# Substitutions in a nanobody against a CBS domain-containing protein

The target was a CBS domain-containing protein from Candidatus Bathyarchaeota archaeon.

Target sequence: MEIRKIMVKKVKTVPMDTSVQKAVKIMNKNRINCLVVTYDERIAGIITERDLLERVLEKGKDPKETAVSEIMTRQVLVGKPTMELVEASKFMFEKKVKKLPIMEKNRLVGIVTLTDIARATCVDEETMKLIKQLSNMHTV

Starting nanobody, numbered sequentially along its chain: EVQLVESGGGLVQAGGSLRLSCVASGITIRNNILAWYRQPPGNERDWVATIVGPYIIYADSVKGRFTVSRDNAKNTLYLQMNSLEPEDTATYYCWDNNNQIWGQGTLVTVSS

Predicted structure:
Amino acid sequence: MEIRKIMVKKVKTVPMDTSVQKAVKIMNKNRINCLVVTYDERIAGIITERDLLERVLEKGKDPKETAVSEIMTRQVLVGKPTMELVEASKFMFEKKVKKLPIMEKNRLVGIVTLTDIARATCVDEETMKLIKQLSNMHTV
Amino acid sequence: EVQLVESGGGLVQAGGSLRLSCVASGITIRNNILAWYRQPPGNERDWVATIVGPYIIYADSVKGRFTVSRDNAKNTLYLQMNSLEPEDTATYYCWDNNNQIWGQGTLVTVSS
């Protein structure tokens, strides 16, 4: 089964010059813990809750005057929509990433999470509950 | 074949300058999101700078000392490093975000 079949296709994105404060409002409104930063429809980076803690709050930066491009994670590992679920999960596990943006011909076409893969392959209700609980825990 | 090849590394005294080159083949770098990373001995690869369209963004540790530029005619990305410190000692890598590829790296050693 290809990632295309299970990926979330409506990915929330912001431009590089978006303020951190506006980005956080978007994350809260949509109940998401990361936000894709784009330039000309390409992925320039990702902002996670960890990035906000380490690069904004810990550093004492003003969220109103700091652009997302200044603090985003820039080495964004991406997948292709034709990747098999097992291939994608192994890649994500080995690279310690919980979210994988999906690119096709230099365009962002979706995003997949470890929880999405687990849901698509899980045959055991009790295991699915555990996976959901683990996916909601704070990332170390 | 898509390939990135870094060069220009070497031994330099603290306070000195060095210019690294990253020559691309099989791709045109003009419109790509490109970056420099460095890996200090025994450590993980750290971000140095990124070029995205008109934006050039630097890590705090190198701001004011390092400058990124590109030469589209030579399909080459540059990193000009000034006021080098021993802490800048690392293998420097070029990264093309569009193609998800690394160069082989070039070693920079800054002696005190």
């Amino acid at each position: 089964m290809e990632i295309r079949k299970i990926m979330v296709k409506k990915v929330k994105t912001v431009p590089m010059d978006t303020s951190v404060q506006k980005a956080v409002k978007i994350m809260n409104k949509n109940r998401i813990n990361c936000l894709v930063v784009t330039y000309d429809e390409r992925i320039a980076g990702i902002i996670t809750e960890r990035d906000l803690l380490e690069r904004v709050l810990e550093k004492g930066k003003d969220p109103k005057e700091t652009a997302v491009s200044e603090i985003m994670t820039r080495q964004v590992l991406v997948g292709k929509p034709t990747m098999e679920l097992v291939e994608a999960s192994k890649f994500m596990f080995e690279k310690k990433v919980k979210k994988l943006p999906i690119m096709e011909k230099n365009r962002l076409v979706g995003i997949v999470t470890l929880t999405d893969i687990a849901r698509a392959t899980c045959v055991d209700e009790e295991t699915m509950k555990l996976i959901k609980q683990l996916s909601n825990m704070h990332t170390v | 074949e898509v390939q990135l090849v870094e060069s220009g590394g070497g031994l330099v005294q603290a306070g000195g300058s060095l210019r690294l080159s990253c020559v691309a083949s099989g791709i045109t770098i003009r419109n790509n999101i490109l970056a420099w990373y460095r890996q200090p001995p025994g450590n993980e690869r750290d971000w140095v700078a990124t070029i995205v369209g008109p934006y050039i963004i630097y890590a705090d540790s190198v701001k004011g000392r390092f400058t990124v530029s590109r030469d589209n005619a030579k399909n080459t990305l540059y990193l000009q490093m000034n006021s080098l410190e021993p802490e800048d000692t690392a293998t420097y890598y070029c990264w093309d975000n569009n193609n998800q590829i690394w160069g082989q790296g070039t070693l920079v050693t800054v002696s005190s």

All structures and changes in binding were predicted by computation, and none was checked by measurement.

## 1. Positions 55 and 57

With Y to L at position 55 and I to T at position 57, predicted binding came out weaker than for the starting design. In the binder's CDR2, Y55 had rested against target M16 and Y39, and I57 against target S69. Both substitutions reduced the surface available for packing, but the variant could not be placed reliably, and their effects could not be separated.

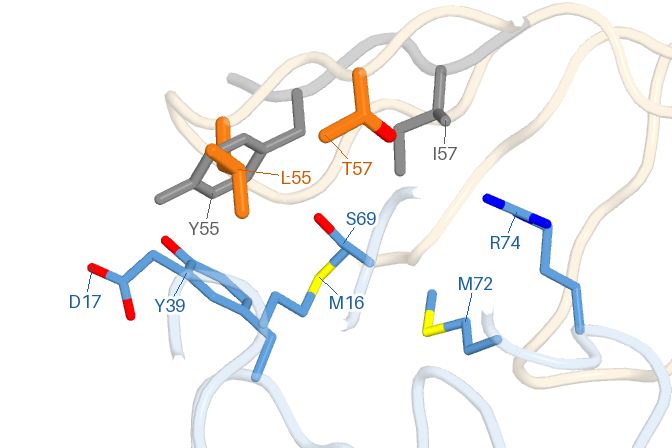
Y to L at position 55 and I to T at position 57 (old side chains gray, new orange), with target M16, Y39 and S69 in blue. These views use one predicted model apiece and draw its polar contacts as dashes; only those that persist from model to model count as bonds in the text.

## 2. Position 52

According to the model, V to I at position 52 probably lowered affinity relative to the starting design. Binder V52 had nestled against target M16 and Y39. The extra carbon may have crowded this spot, although no dependable complex was available to show it.

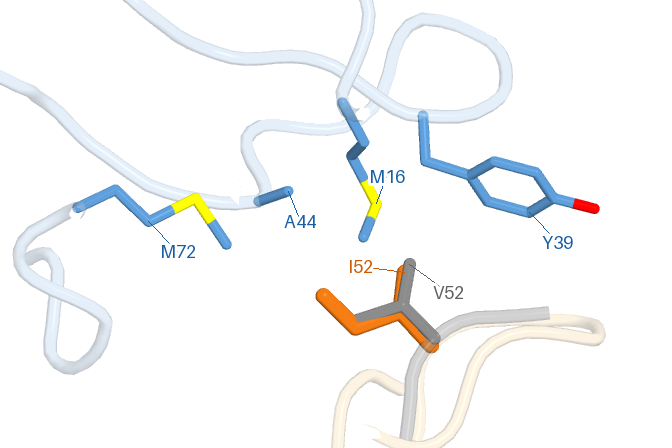
V to I at position 52, with target M16, Y39 and A44.

## 3. Position 54

Introducing P to V at position 54 was predicted to weaken the starting design's binding. The CDR2 proline had leaned on target Y39, whereas the valine's placement was uncertain. Proline restrains the backbone, so its removal may have loosened the loop.

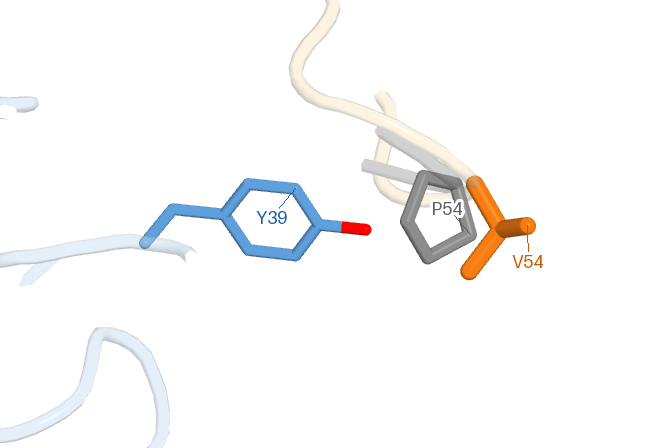
P to V at position 54, with target Y39.

## 4. Positions 33 and 50

With I to F at position 33 and T to I at position 50 included, the binder was expected to underperform the starting design. I33 in CDR1 had contacted target A44, while T50 in CDR2 had only grazed target R74. Added bulk was a possible cause, but no reliable binding arrangement emerged to implicate either substitution.

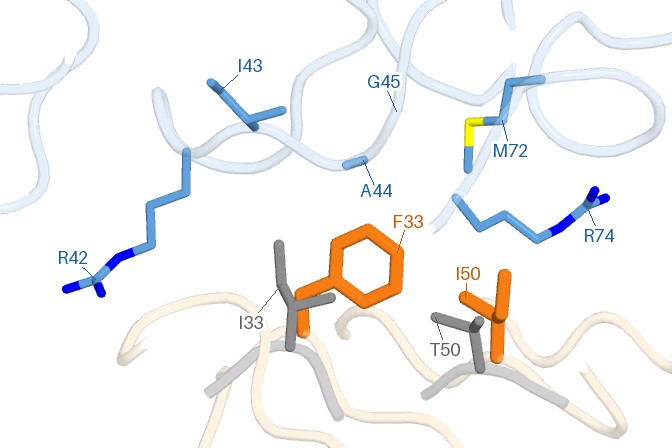
I to F at position 33 and T to I at position 50, with target A44 and R74.

## 5. Position 53

With G to K at position 53, the modelled association seemed to deteriorate, and the starting design was kept. Binder G53 had brushed target Y39, and the lysine's contacts remained unresolved. Glycine allows backbone angles that other residues resist, and CDR2 may have needed that freedom.

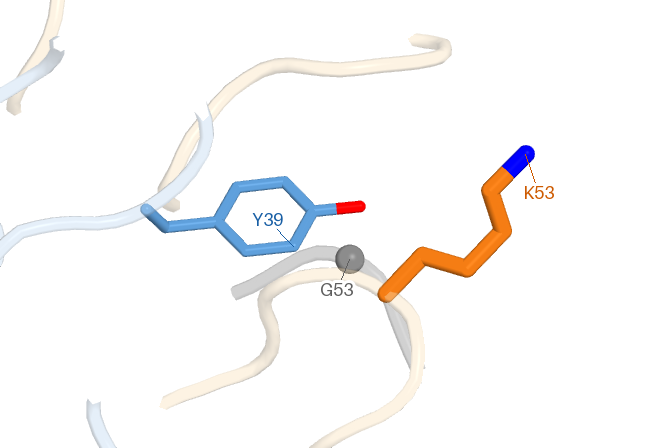
G to K at position 53, with target Y39.

## 6. Position 33

For I to H at position 33, the predicted consequence was a large gain in binding over the starting design. Isoleucine had simply packed against target A44. Histidine packed against target A44 and R74 and hydrogen-bonded to the backbone of I43, A44 and R74, suggesting that a polar ring suited these exposed peptide groups.

Binder V52 also reached target A44, and binder N97 moved its hydrogen bond from the backbone of target I43 to that of V76. This variant became the best design so far.

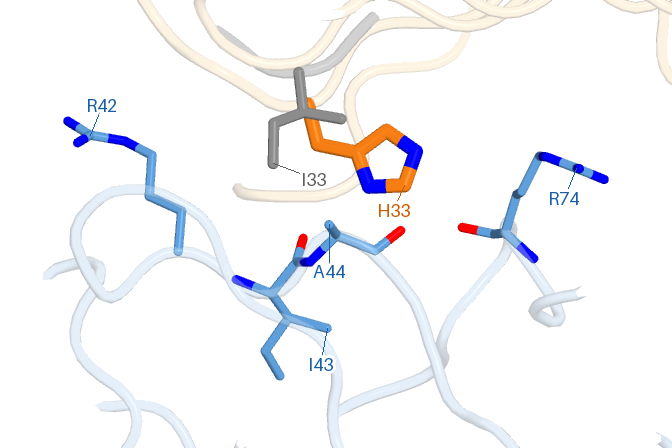
I to H at position 33, with target I43, A44 and R74.

## 7. Position 31

With N to H at position 31, computed binding came out weaker than for the best design so far. This CDR1 position went from scarcely touching target R42 to forming a backbone hydrogen bond with it, and binder Y37 bonded to the backbone of target Q75. However, binder N98 lost its packing against R42, which may have outweighed those additions.

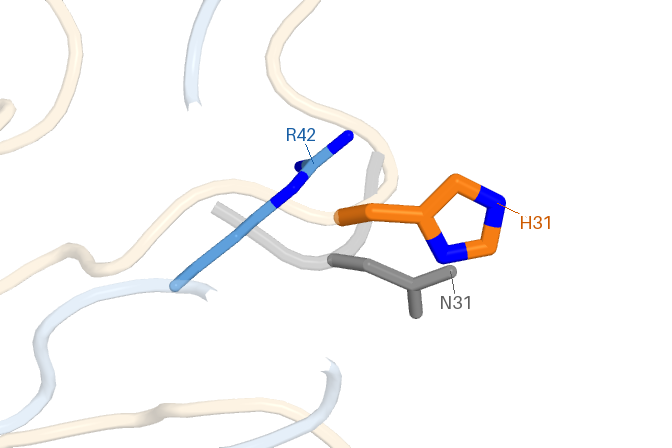
N to H at position 31, with target R42.

## 8. Position 55

In the model, Y to L at position 55 probably reduced the affinity of the H33 design. Leucine kept tyrosine's contact with target M16 but not Y39, suggesting that a flat ring spanned them better. Binder N31 and I57 gained contacts with target D40 and R74, respectively, while binder Q100 and W102 lost theirs with target V78 and Q75.

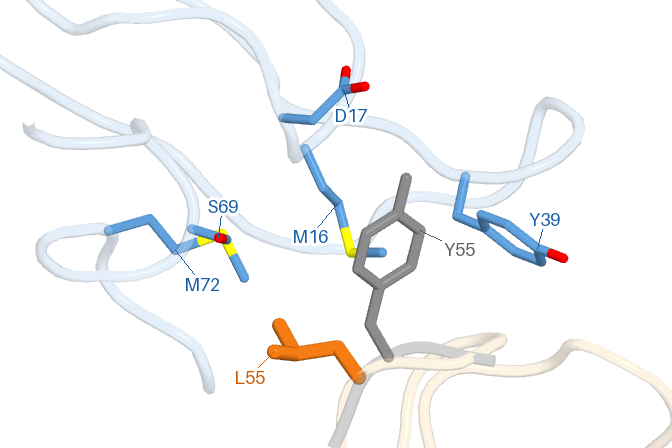
Y to L at position 55, with target M16, D17 and Y39.

## 9. Position 98

Introducing N to Y at position 98 was predicted to lower binding relative to the best design so far. Either CDR3 residue lay against target R42, but binder H33 lost its hydrogen bonds to the backbone of target A44 and R74, along with its R74 packing. The larger side chain may have disturbed the neighbouring fit.

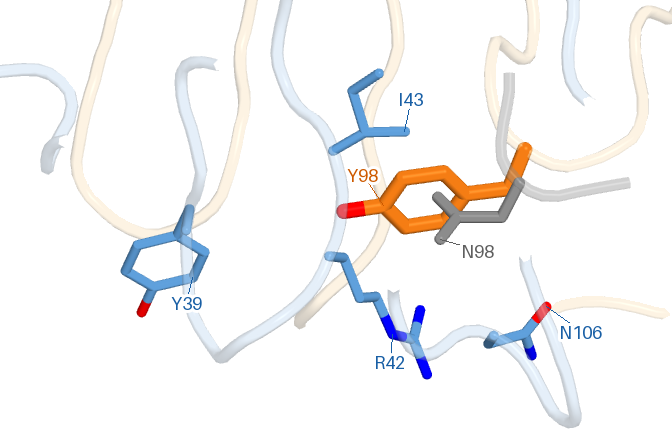
N to Y at position 98, with target R42 and I43.

## 10. Position 55

With Y to H at position 55 in place, predicted binding closely tracked the best design so far. Histidine preserved the packing against target M16 and Y39, consistent with a preference for an aromatic ring. The substitution was not carried forward.

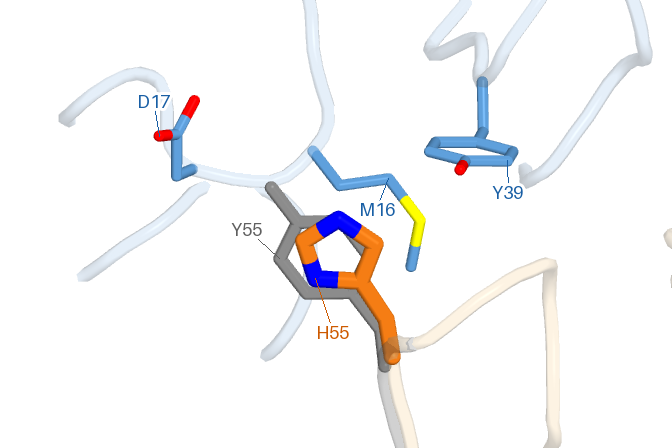
Y to H at position 55, with target M16, D17 and Y39.

## 11. Position 52

With V to A at position 52, the modelled association seemed to improve on the H33 design. Alanine still touched target M16 and Y39 but no longer A44, and the binder shifted. Binder N31 and G53 gained backbone hydrogen bonds to target Y39, and binder Y37 bonded to target Q75, while H33 gave up its bonds to the target backbone.

The smaller side chain plausibly let the loops settle around Y39. The best design so far now carried H33 and A52.

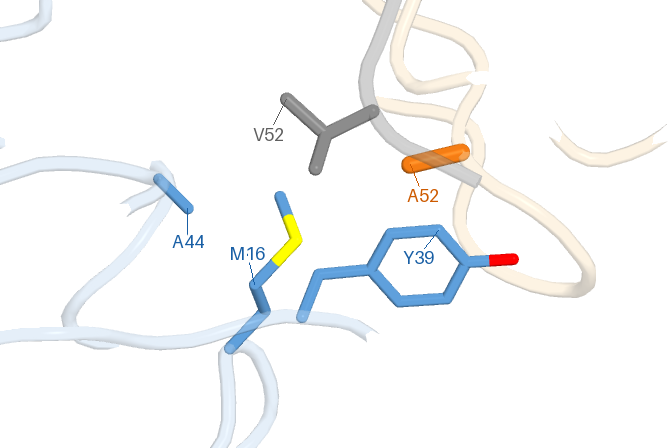
V to A at position 52, with target M16, Y39 and A44.

## 12. Positions 52 and 55

For A to P at position 52 and Y to R at position 55, the computed result was a large loss of binding against the best design so far. Both original residues had contacted target M16 and Y39, with Y55 also reaching target D17. No trustworthy complex emerged. Proline may have distorted CDR2, or charged arginine may have suited the largely nonpolar patch poorly.

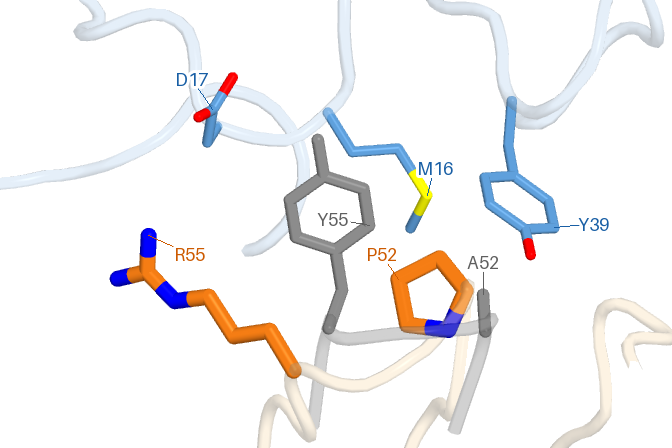
A to P at position 52 and Y to R at position 55, overlaid on the earlier design's pose, with target M16, D17 and Y39.

## 13. Position 31

With N to L at position 31, predicted binding came out weaker than for the best design so far. The backbone hydrogen bond to target Y39 survived the change to a nonpolar side chain, so the contacts did not explain the decline.

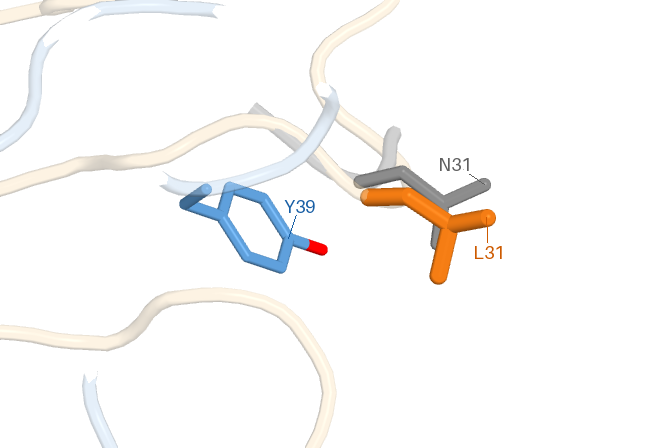
N to L at position 31, with target Y39.

## 14. Positions 50 and 52

According to the model, T to P at position 50 and A to L at position 52 probably left affinity far below that of the best design so far. Binder T50 had lightly touched target M16 and R74, and A52 had sat against target M16 and Y39. The variant docked differently, with P50 on target F93 and L52 on target I117 and A118. Backbone strain, added bulk or both may have spoiled the original fit.

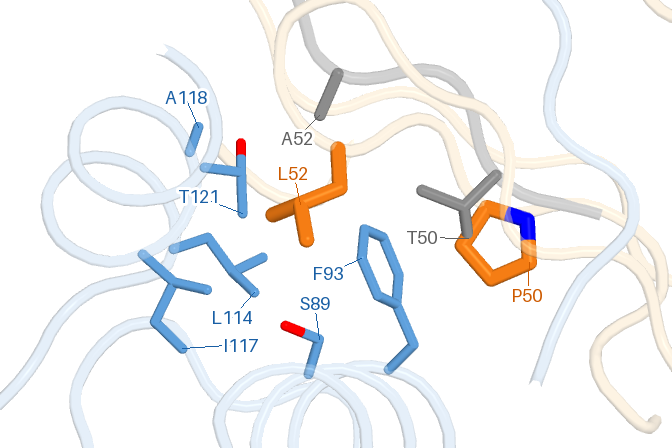
T to P at position 50 and A to L at position 52, with the old binder overlaid on the new pose beside target F93, I117 and A118.

## 15. Position 98

Introducing N to D at position 98 was predicted to lower binding sharply from the best design so far. Packing against target R42 became a salt bridge, and binder N31 and H33 also gained contacts with R42. Yet target Y39 lost its hydrogen bonds from binder N31 and G53 and its packing with A52. The charge pair apparently drew the binder away from more valuable interactions.

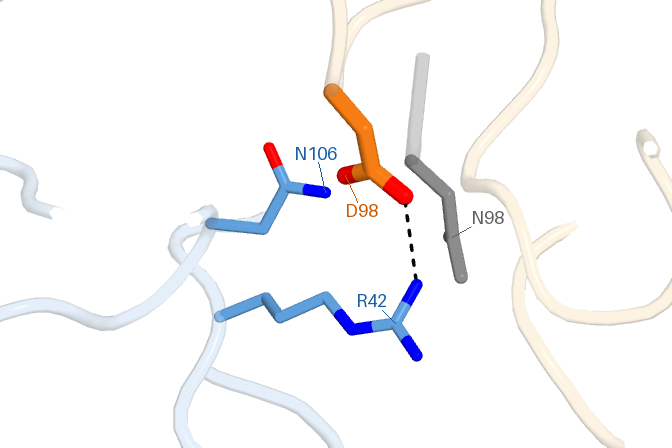
N to D at position 98, with target R42 and N106.

## 16. Positions 30 and 57

With R to S at position 30 and I to V at position 57 included, the variant was expected to outbind the best design so far. Neither residue at CDR1 position 30 contacted the target consistently, and valine lay against target S69 and E70 as isoleucine had. The contacts neither explained the gain nor assigned it to one substitution. Both were carried forward.

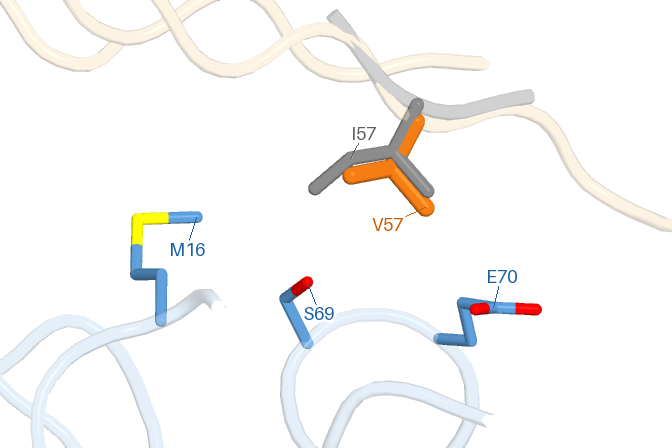
I to V at position 57, with target M16, S69 and E70.

## 17. Position 52

With A to V at position 52, the modelled association seemed to deteriorate greatly from the best design so far. Valine added target A44 to its M16 and Y39 contacts, and binder P54 met Y39. However, the hydrogen bonds from binder N31 and G53 to target Y39, and from binder Y37 to target Q75, disappeared. This reversal supported the inference that alanine made room for them.

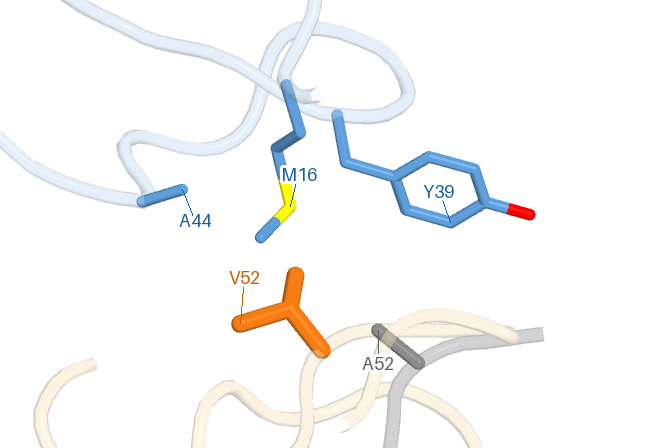
A to V at position 52, with target M16, Y39 and A44.

## The final design and the target's preferences

The best design overall was variant 16, which carried S30, H33, A52 and V57 and was predicted to bind far better than the start.

Final sequence: EVQLVESGGGLVQAGGSLRLSCVASGITISNNHLAWYRQPPGNERDWVATIAGPYIVYADSVKGRFTVSRDNAKNTLYLQMNSLEPEDTATYYCWDNNNQIWGQGTLVTVSS

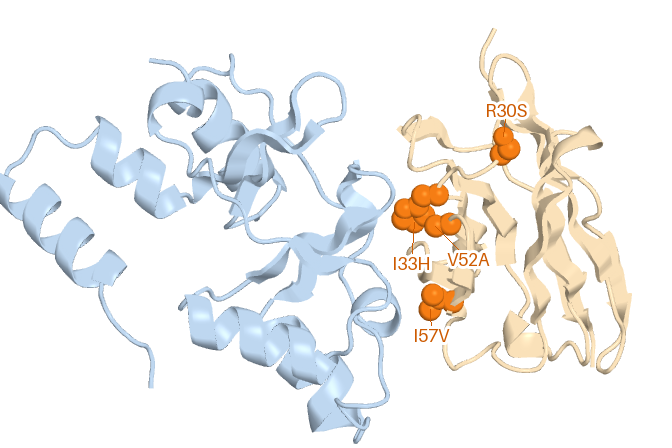
The final complex, with the target pale blue, the binder pale orange and side chains that differ from the start as orange spheres.

The predictions favored a close fit around target M16 and Y39: a small alanine at binder position 52, an aromatic ring at 55, and backbone hydrogen bonds from N31 and G53, with proline retained at 54. They favored histidine at 33, which ultimately packed against target Y39 and A44, and neutral asparagine at 98 beside target R42.

Around this core, binder V57 met target S69 and E70, and binder N97 bonded to the backbone of target I43. Binder Y37, W95 and W102 engaged target Q75, while framework W47 lay against target R74 and framework D60 paired with target K61.

The predictions disfavored larger residues at binder positions 52 and 53, leucine at 55, histidine or leucine at 31, and tyrosine or aspartate at 98. Once the backbone hydrogen bonds to target Y39 had formed, designs that kept them were favored over those that traded them for extra packing or a salt bridge.